The target was a bacterial DUF3764 domain-containing protein: MAKFALIKFKINNDFHDWEQVFYSHQPLARQAGILELFHAKQADDPSSVAVLMTASSFDVFDDFMKNAAEEIASSGHILESTEVTMYEN

The starting binder was a nanobody, numbered sequentially rather than by an antibody scheme: EVQLVESGGGLVQPGGSLTLSCAASGSNLSDTSAAWYRQAPGKKRELVAGINGNGKIYYMDSVKGRFTISRDNAKNSVYLQMNSLRAEDTAVYYCTAFIPPGNPSVWRYYWGQGTLVTVSS

Folding the sequences together gives this model.
């Protein structure tokens, strides 16, 4: 059963700059079993970003975030703003 | 209202030890993702140690063997035992937890106010 995480957060930089760091994470995310399905800025608030990812469990997301915490923090992602809504099929 | 409160920071000599505590109120830390971050002046915030909901533990390389994270579910608290402290460990230490704020399953990071650790002779 797949888990989906809709991850919403604020960034403190330009969306394009955040996005470059996000792309650089993706090979490691895929090795960890995490696949990104989309990412986008909010149309009326470009500092608000949403990412949809899928993995086999929430623990997979949590482990990856801890292992990549420094890179995530350096991307412009404001960690304390992060909200995650879990879905499953 | 969810709050995380750190304590245990202070001034310590190199080679000394401190235990940091993080007590939660307004939510239960059992099986949550918790972590300690630190930030020194002029430096980026960095993850020091973490404990996932499944009990898996992470340490940054420079603290492995010196620091130990633990969780006490009965006291709704997370601890960081810091041994063999060095000058580069000087920073404000923050407790964090990834906690659902309520129903439905919307999870947020919560951060404490920080506790200062100074390692100086």
């Amino acid at each position: 059963m797949a888990k989906f995480a809709l991850i919403k957060f604020k960034i403190n930089n330009d969306f394009h700059d955040w996005e470059q760091v996000f792309y650089s994470h993706q090979p490691l995310a895929r090795q960890a079993g995490i696949l990104e399905l989309f990412h986008a800025k909010q149309a009326d608030d470009p500092s608000s970003v949403a990412v949809l990812m899928t993995a086999s469990s929430f623990d997979v997301f949590d482990d990856f975030m801890k292992n990549a915490a420094e890179e995530i923090a350096s991307s412009g992602h404001i960690l304390e703003s992060t909200e995650v809504t879990m879905y499953e099929n | 209202e969810v709050q995380l409160v750190e304590s245990g920071g202070g001034l310590v000599q190199p080679g000394g030890s401190l235990t940091l505590s993080c007590a939660a109120s307004g939510s239960n830390l059992s099986d949550t993702s918790a972590a300690w971050y630190r930030q020194a002046p002029g430096k980026k915030r960095e993850l020091v140690a973490g404990i996932n909901g499944n009990g898996k533990i992470y340490y940054m390389d420079s603290v492995k063997g010196r620091f130990t994270i633990s969780r006490d579910n009965a006291k709704n608290s997370v601890y960081l035992q810091m041994n063999s402290l060095r000058a580069e460990d000087t920073a404000v230490y923050y407790c964090t937890a990834f906690i659902p704020p309520g129903n439905p399953s919307v999870w947020r990071y919560y951060w404490g106010q920080g506790t200062l650790v100074t390692v100086s002779s």

The site combined the target's helical surface, including D62, K66, L79 and E80, with a strand from E83 to M86. Nothing was measured experimentally; all structures and binding effects were computational predictions. Each trial altered the best design so far, the template, which was replaced only when a variant improved on it.

Trial 1 combined N28T, at a CDR1 position without steady contact, and R108G, at a CDR3 arginine salt-bridged to target E83. Per the model, the pair probably lowered affinity. No reliable pose emerged, perhaps because glycine removed the charge and made the loop more flexible.

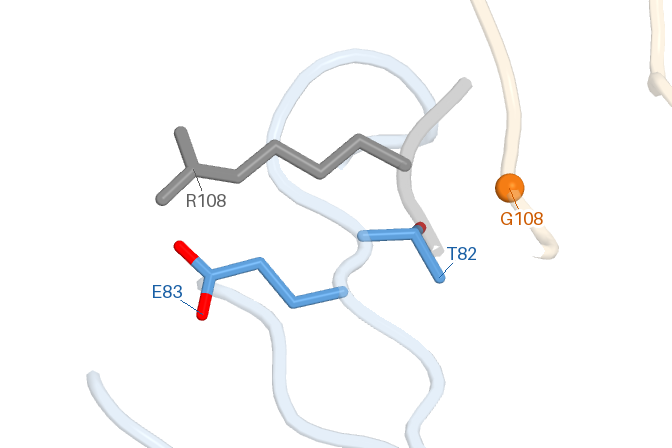
R108G is shown near target T82 and E83, with the old side chain gray, the new residue orange and the target blue. Each close-up shows one of several predicted models, with close polar atoms joined by dashes; some don't hold up in repeat predictions, and the text doesn't count them.

Trial 2 made A34F and A35R, at CDR1 alanines that grazed target K66. The variant's predicted binding underperformed the template's. Its placement was uncertain; two bulky side chains may not have fitted where methyl groups had sat.

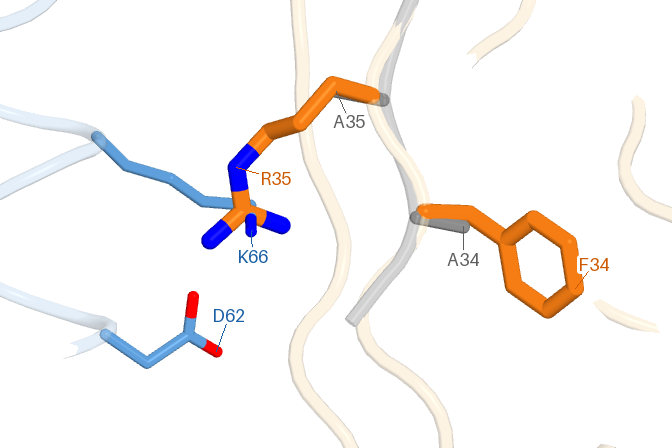
A34F and A35R are laid onto the earlier pose near target D62 and K66.

Trial 3 paired S33P in CDR1 with Y58R in CDR2. The serine had hydrogen-bonded to target D62 and K66, while the tyrosine brushed K66 and N67. The modelled complex appeared more stable, and both substitutions entered the template. In a shifted pose, P33 rested against target K66 and R58 skimmed A69, E70 and L79. Binder Y37 and W111 left target L79, but Y37 hydrogen-bonded to target E80, and binder G53 bonded backbone to backbone with K66. These new bonds may have outweighed the losses.

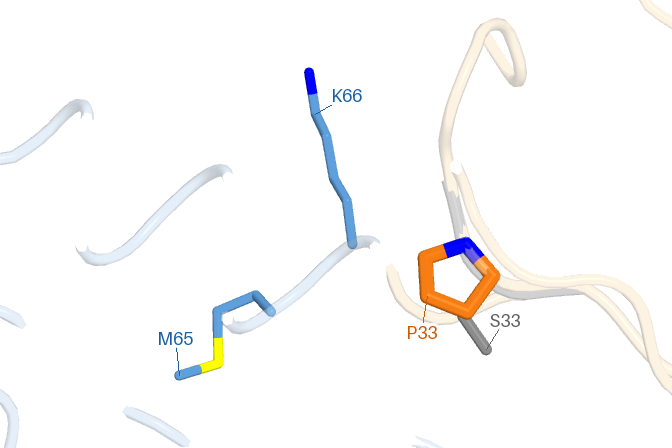
S33P is shown near target M65 and K66, with the old binder laid onto the new pose.

Trial 4 made R108G and Y109F in CDR3, where the arginine paired with target E83 and the tyrosine lay against L79 and E80. The binder's predicted hold loosened greatly. No dependable pose remained, so loss of the arginine could not be separated from loss of the tyrosine hydroxyl.

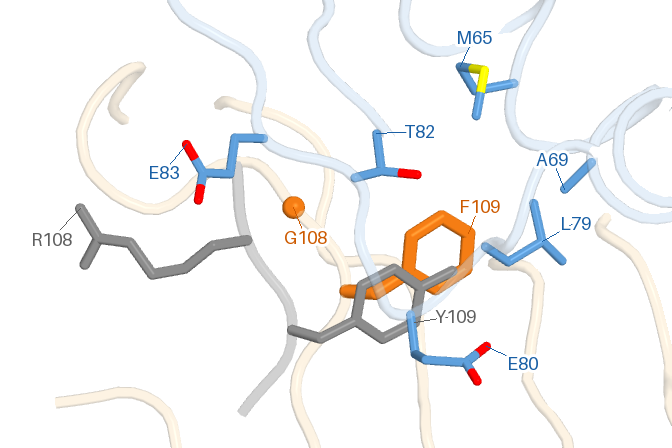
R108G and Y109F are shown with target residues including L79, E80 and E83.

Trial 5 introduced D31E in CDR1 and G53D in CDR2. Both old residues met target K66, the aspartate by packing and the glycine through its backbone. Per the model, affinity probably fell. The binder could not be placed reliably; a side chain at 53 may have disfavored a backbone shape that glycine adopted easily.

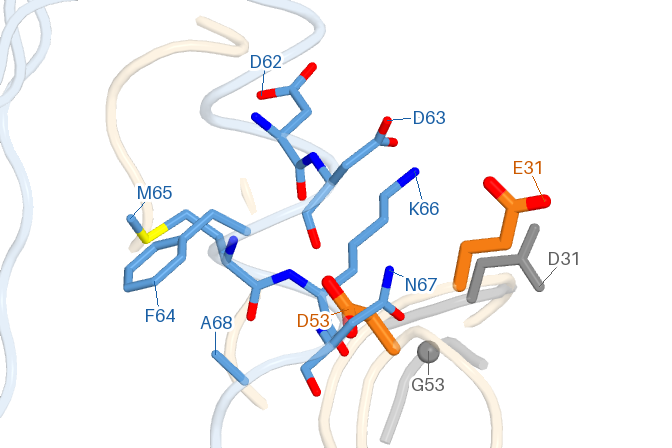
D31E and G53D are laid onto the earlier pose beside target D62 through A68.

Trial 6 combined D31N and R108G, changing residues that touched target K66 and E83, respectively. Predicted binding fell far short of the template's. The pose was unresolved, though each substitution removed a charge complementary to its target neighbor, a plausible cost.

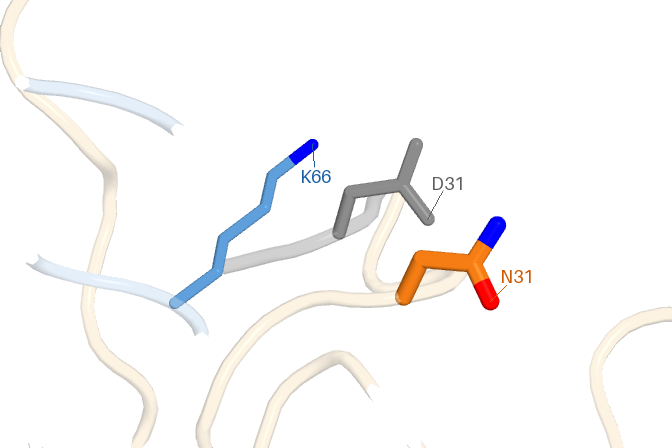
D31N is shown beside target K66.

Trial 7 made V106I, at a CDR3 valine resting on target E83. The computed complex appeared about as stable as the template, so valine stayed. Isoleucine kept the same contact, suggesting that a similarly branched side chain fitted but its extra carbon added little.

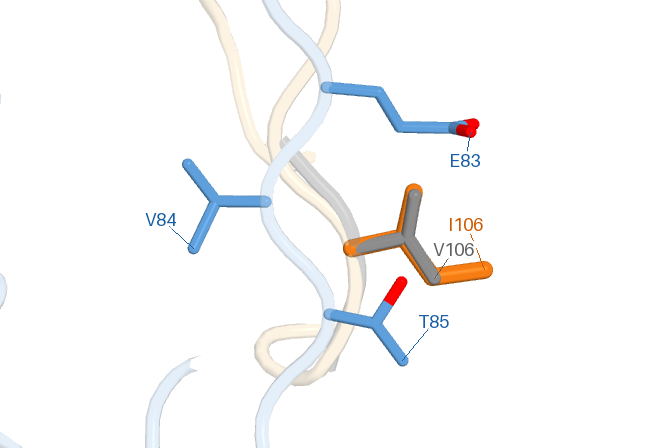
V106I is shown beside target E83, V84 and T85.

Trial 8 joined G53Q, at the glycine bonded to target K66, with F98L, at a CDR3 ring lying against target M65 and T82. The predicted hold loosened. The binder shifted, with Q53 grazing target F58 and D59 and L98 meeting F58. Loss of the glycine's backbone bond, and of binder Y37's bond to target E80, may have been responsible.

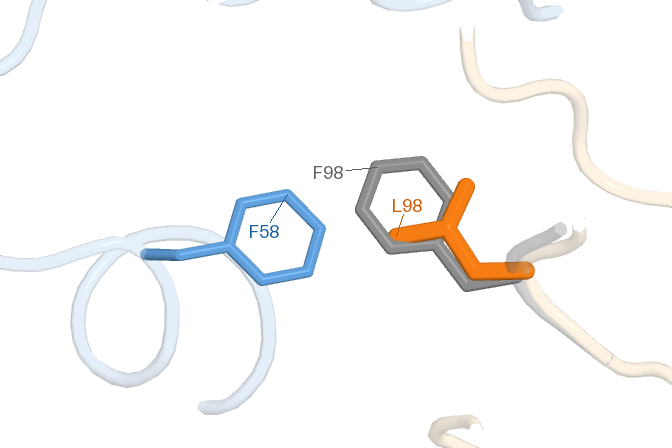
F98L is shown near target F58, with the old binder laid onto the new pose.

Trial 9 made N52R and G53Y in CDR2, whose old residues bonded to the backbone of target N67 and K66, respectively. Per the model, the pair probably reduced affinity. In a shifted pose, R52 formed a salt bridge with target D63, and Y53 met F58, D59 and M86. These gains apparently did not repay the loss of the original backbone bonds and of binder Y37's contact with target E80.

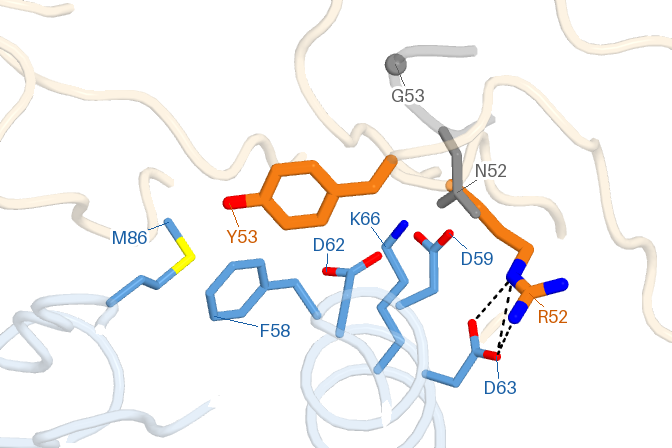
N52R and G53Y are shown near target F58, D59, D63 and M86, with the old binder laid onto the new pose.

Trial 10 tested V106P, at the valine touching target E83. The variant underperformed the template in predicted binding. Proline only brushed target V84 and T85, and binder S105 lost its backbone bond to target M86. Proline's constrained backbone probably disturbed the pairing of CDR3 with the target strand.

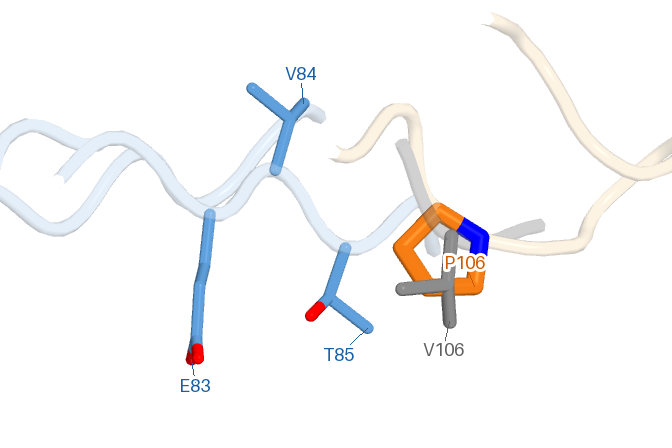
V106P is shown beside target E83, V84 and T85.

Trial 11 combined P33W, at the proline against target K66, with P100K, at a CDR3 position lacking steady contact. The modelled complex appeared far more stable and became the template. W33 spread across target A69, E70 and L79, while K100 formed a salt bridge with target D62. Binder N52, R58 and W107 gained contacts with target E70, A73 and V84, respectively. Broad aromatic packing and charge pairing probably helped, though neither substitution was tested alone.

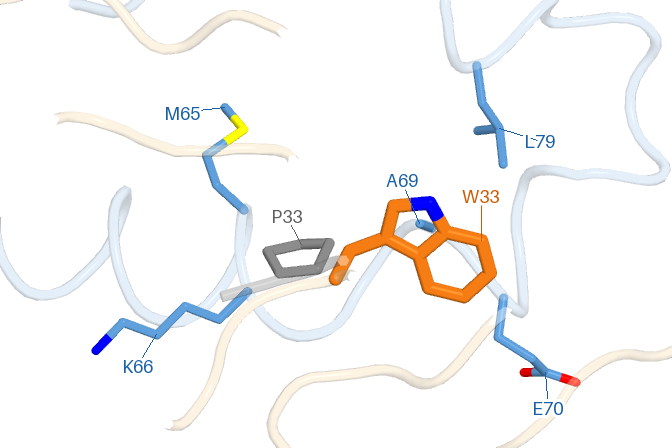
P33W is shown with target M65, K66, A69, E70 and L79.

Trial 12 made D31N and V106T, at residues packed against target K66 and E83, respectively. The computed hold slackened. N31 now only grazed K66, and T106 skimmed target V84 and T85. Losing a negative charge near lysine, making the valine position polar, or both could explain this.

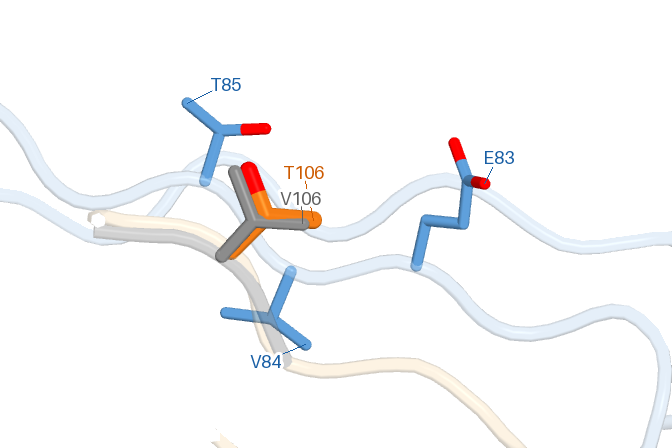
V106T is shown beside target E83, V84 and T85.

Trial 13 introduced D31G and S105G. The aspartate had touched target K66, while the CDR3 serine packed against target M86 and shared a backbone bond with it. Per the model, affinity probably dropped sharply. No trustworthy pose emerged; two glycines may have cost both packing and loop rigidity.

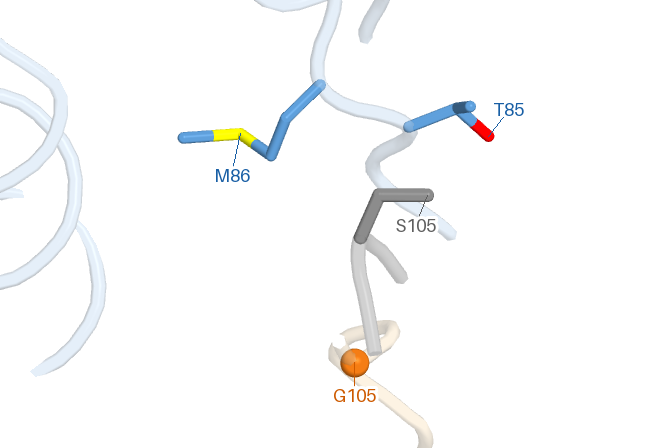
S105G is laid onto the earlier pose beside target T85 and M86.

Trial 14 paired G53Q with R58H, replacing the glycine bonded to target K66 and the arginine lying on target A73. Predicted binding trailed the template's by a wide margin. The binder's position was unresolved, consistent with a preference for glycine at 53, although the shorter histidine may have contributed.

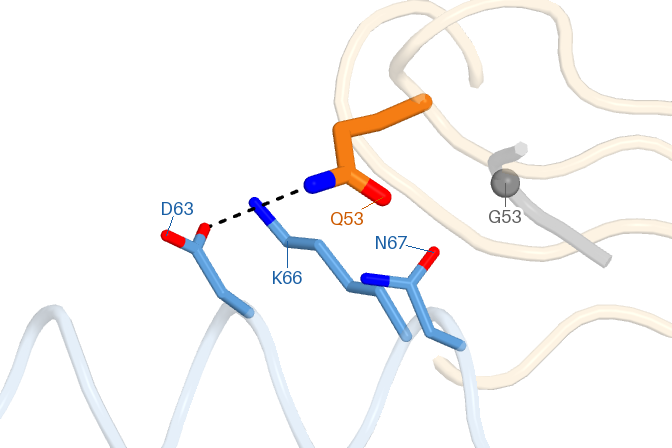
G53Q is shown near target D63, K66 and N67.

Trial 15 made G53Y and V106Y, at residues contacting target K66 and E83, respectively. The modelled complex appeared far less stable. Y53 met target K66 and hydrogen-bonded to N67, and Y106 lay on target V84 and M86. However, binder Y37 and N52 lost their bonds to target E80 and N67, suggesting that the large rings fitted only by disrupting existing interactions.

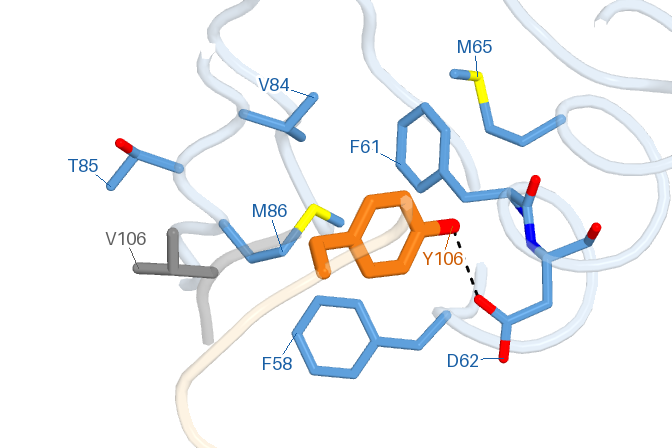
V106Y is shown with target residues including V84, T85 and M86.

Trial 16 tested R58S, at the arginine against target A73. The predicted hold weakened. S58 touched target E70 and binder K56 formed a salt bridge with that glutamate, but binder W33 and N52 lost their contacts with it. Arginine's reach probably supported a better arrangement along the helix.

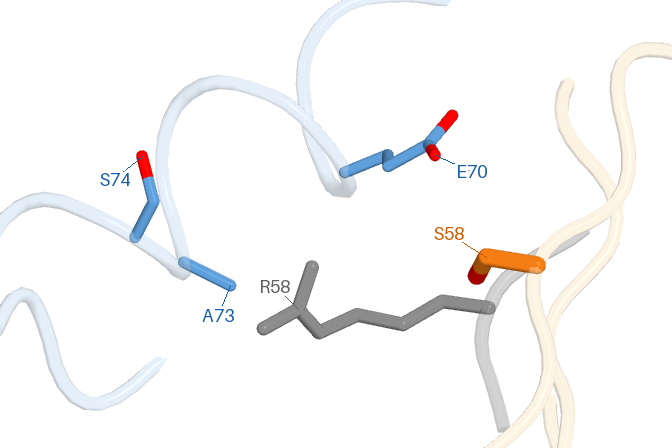
R58S is shown near target E70, A73 and S74.

Trial 17 made T32N, at a CDR1 threonine that only brushed target K66. Per the model, it probably boosted affinity, and it joined the template. Asparagine touched K66 just as lightly, so the contacts did not explain the gain.

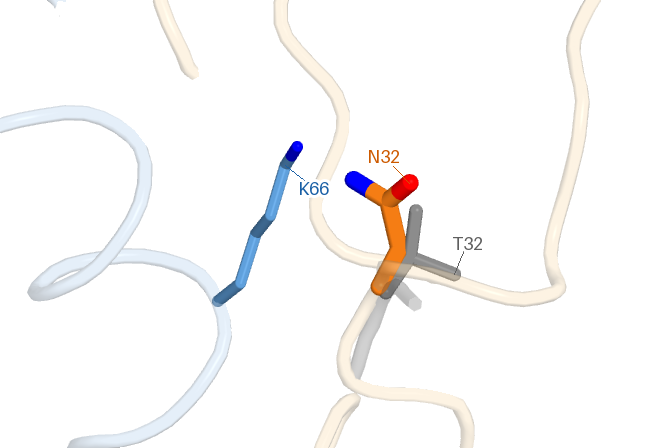
T32N is shown beside target K66.

Trial 18 combined D31Y and R108N. The aspartate packed against target K66, while the arginine by now only grazed target T82. The variant's predicted binding greatly underperformed the template's. The pose shifted, leaving Y31 without steady contact and N108 still skimming T82. Binder Y37 and N52 lost their bonds to target E80 and N67, which probably contributed.

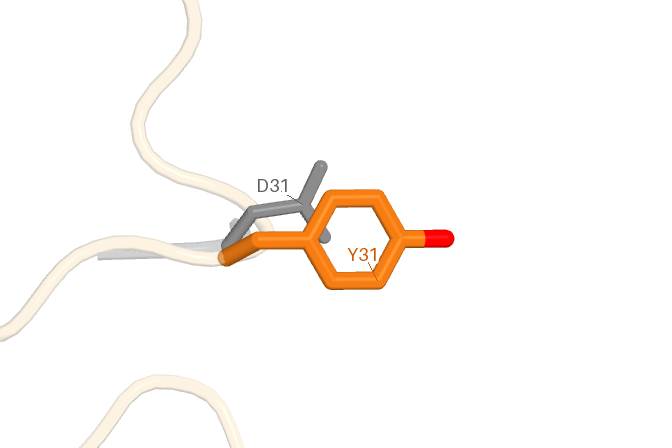
D31Y is shown with the old binder laid onto the new pose and no target residue close enough to draw.

The best design came from trial 17. It carried T32N, S33W, Y58R and P100K relative to the start and was predicted to bind far better, with a confidently modelled interface.

Its sequence was: EVQLVESGGGLVQPGGSLTLSCAASGSNLSDNWAAWYRQAPGKKRELVAGINGNGKIRYMDSVKGRFTISRDNAKNSVYLQMNSLRAEDTAVYYCTAFIKPGNPSVWRYYWGQGTLVTVSS

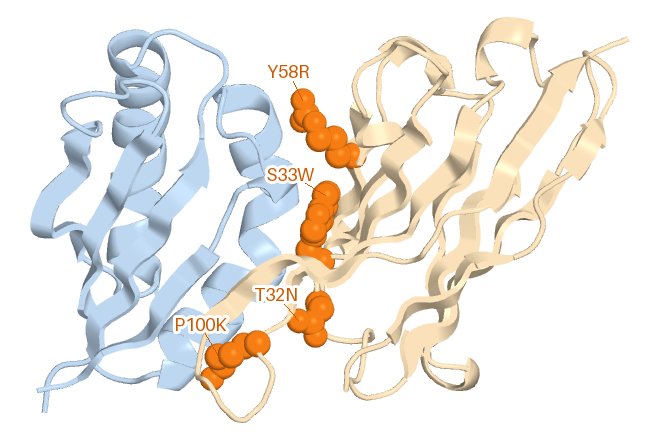
The final complex is shown with the target pale blue, the binder pale orange and side chains differing from the start as orange spheres.

Along the target's helices, the predictions favored a broad aromatic at binder position 33 over target A69, E70 and L79, together with a positive side chain at 100 facing target D62. They also favored a long arginine at 58 reaching target A73 and S74, aspartate at 31 beside target K66 and, for unclear reasons, asparagine at 32. Binder N52 and G53 supplied hydrogen bonds to the helix backbone, while the aromatics Y37, F98, Y109 and W111 covered target M65, L79, E80 and T82.

Along the strand, the predictions favored backbone pairing of binder S105 and W107 with target M86 and V84, with valine or isoleucine between them at 106. They disfavored proline at 106 and serine at 58. Variants that enlarged binder A34 and A35 or replaced D31, G53 or R108 also fared worse in the model, although each carried two substitutions, leaving individual blame uncertain. New contacts did not improve predicted binding when they came at the expense of binder Y37's hydrogen bond to target E80.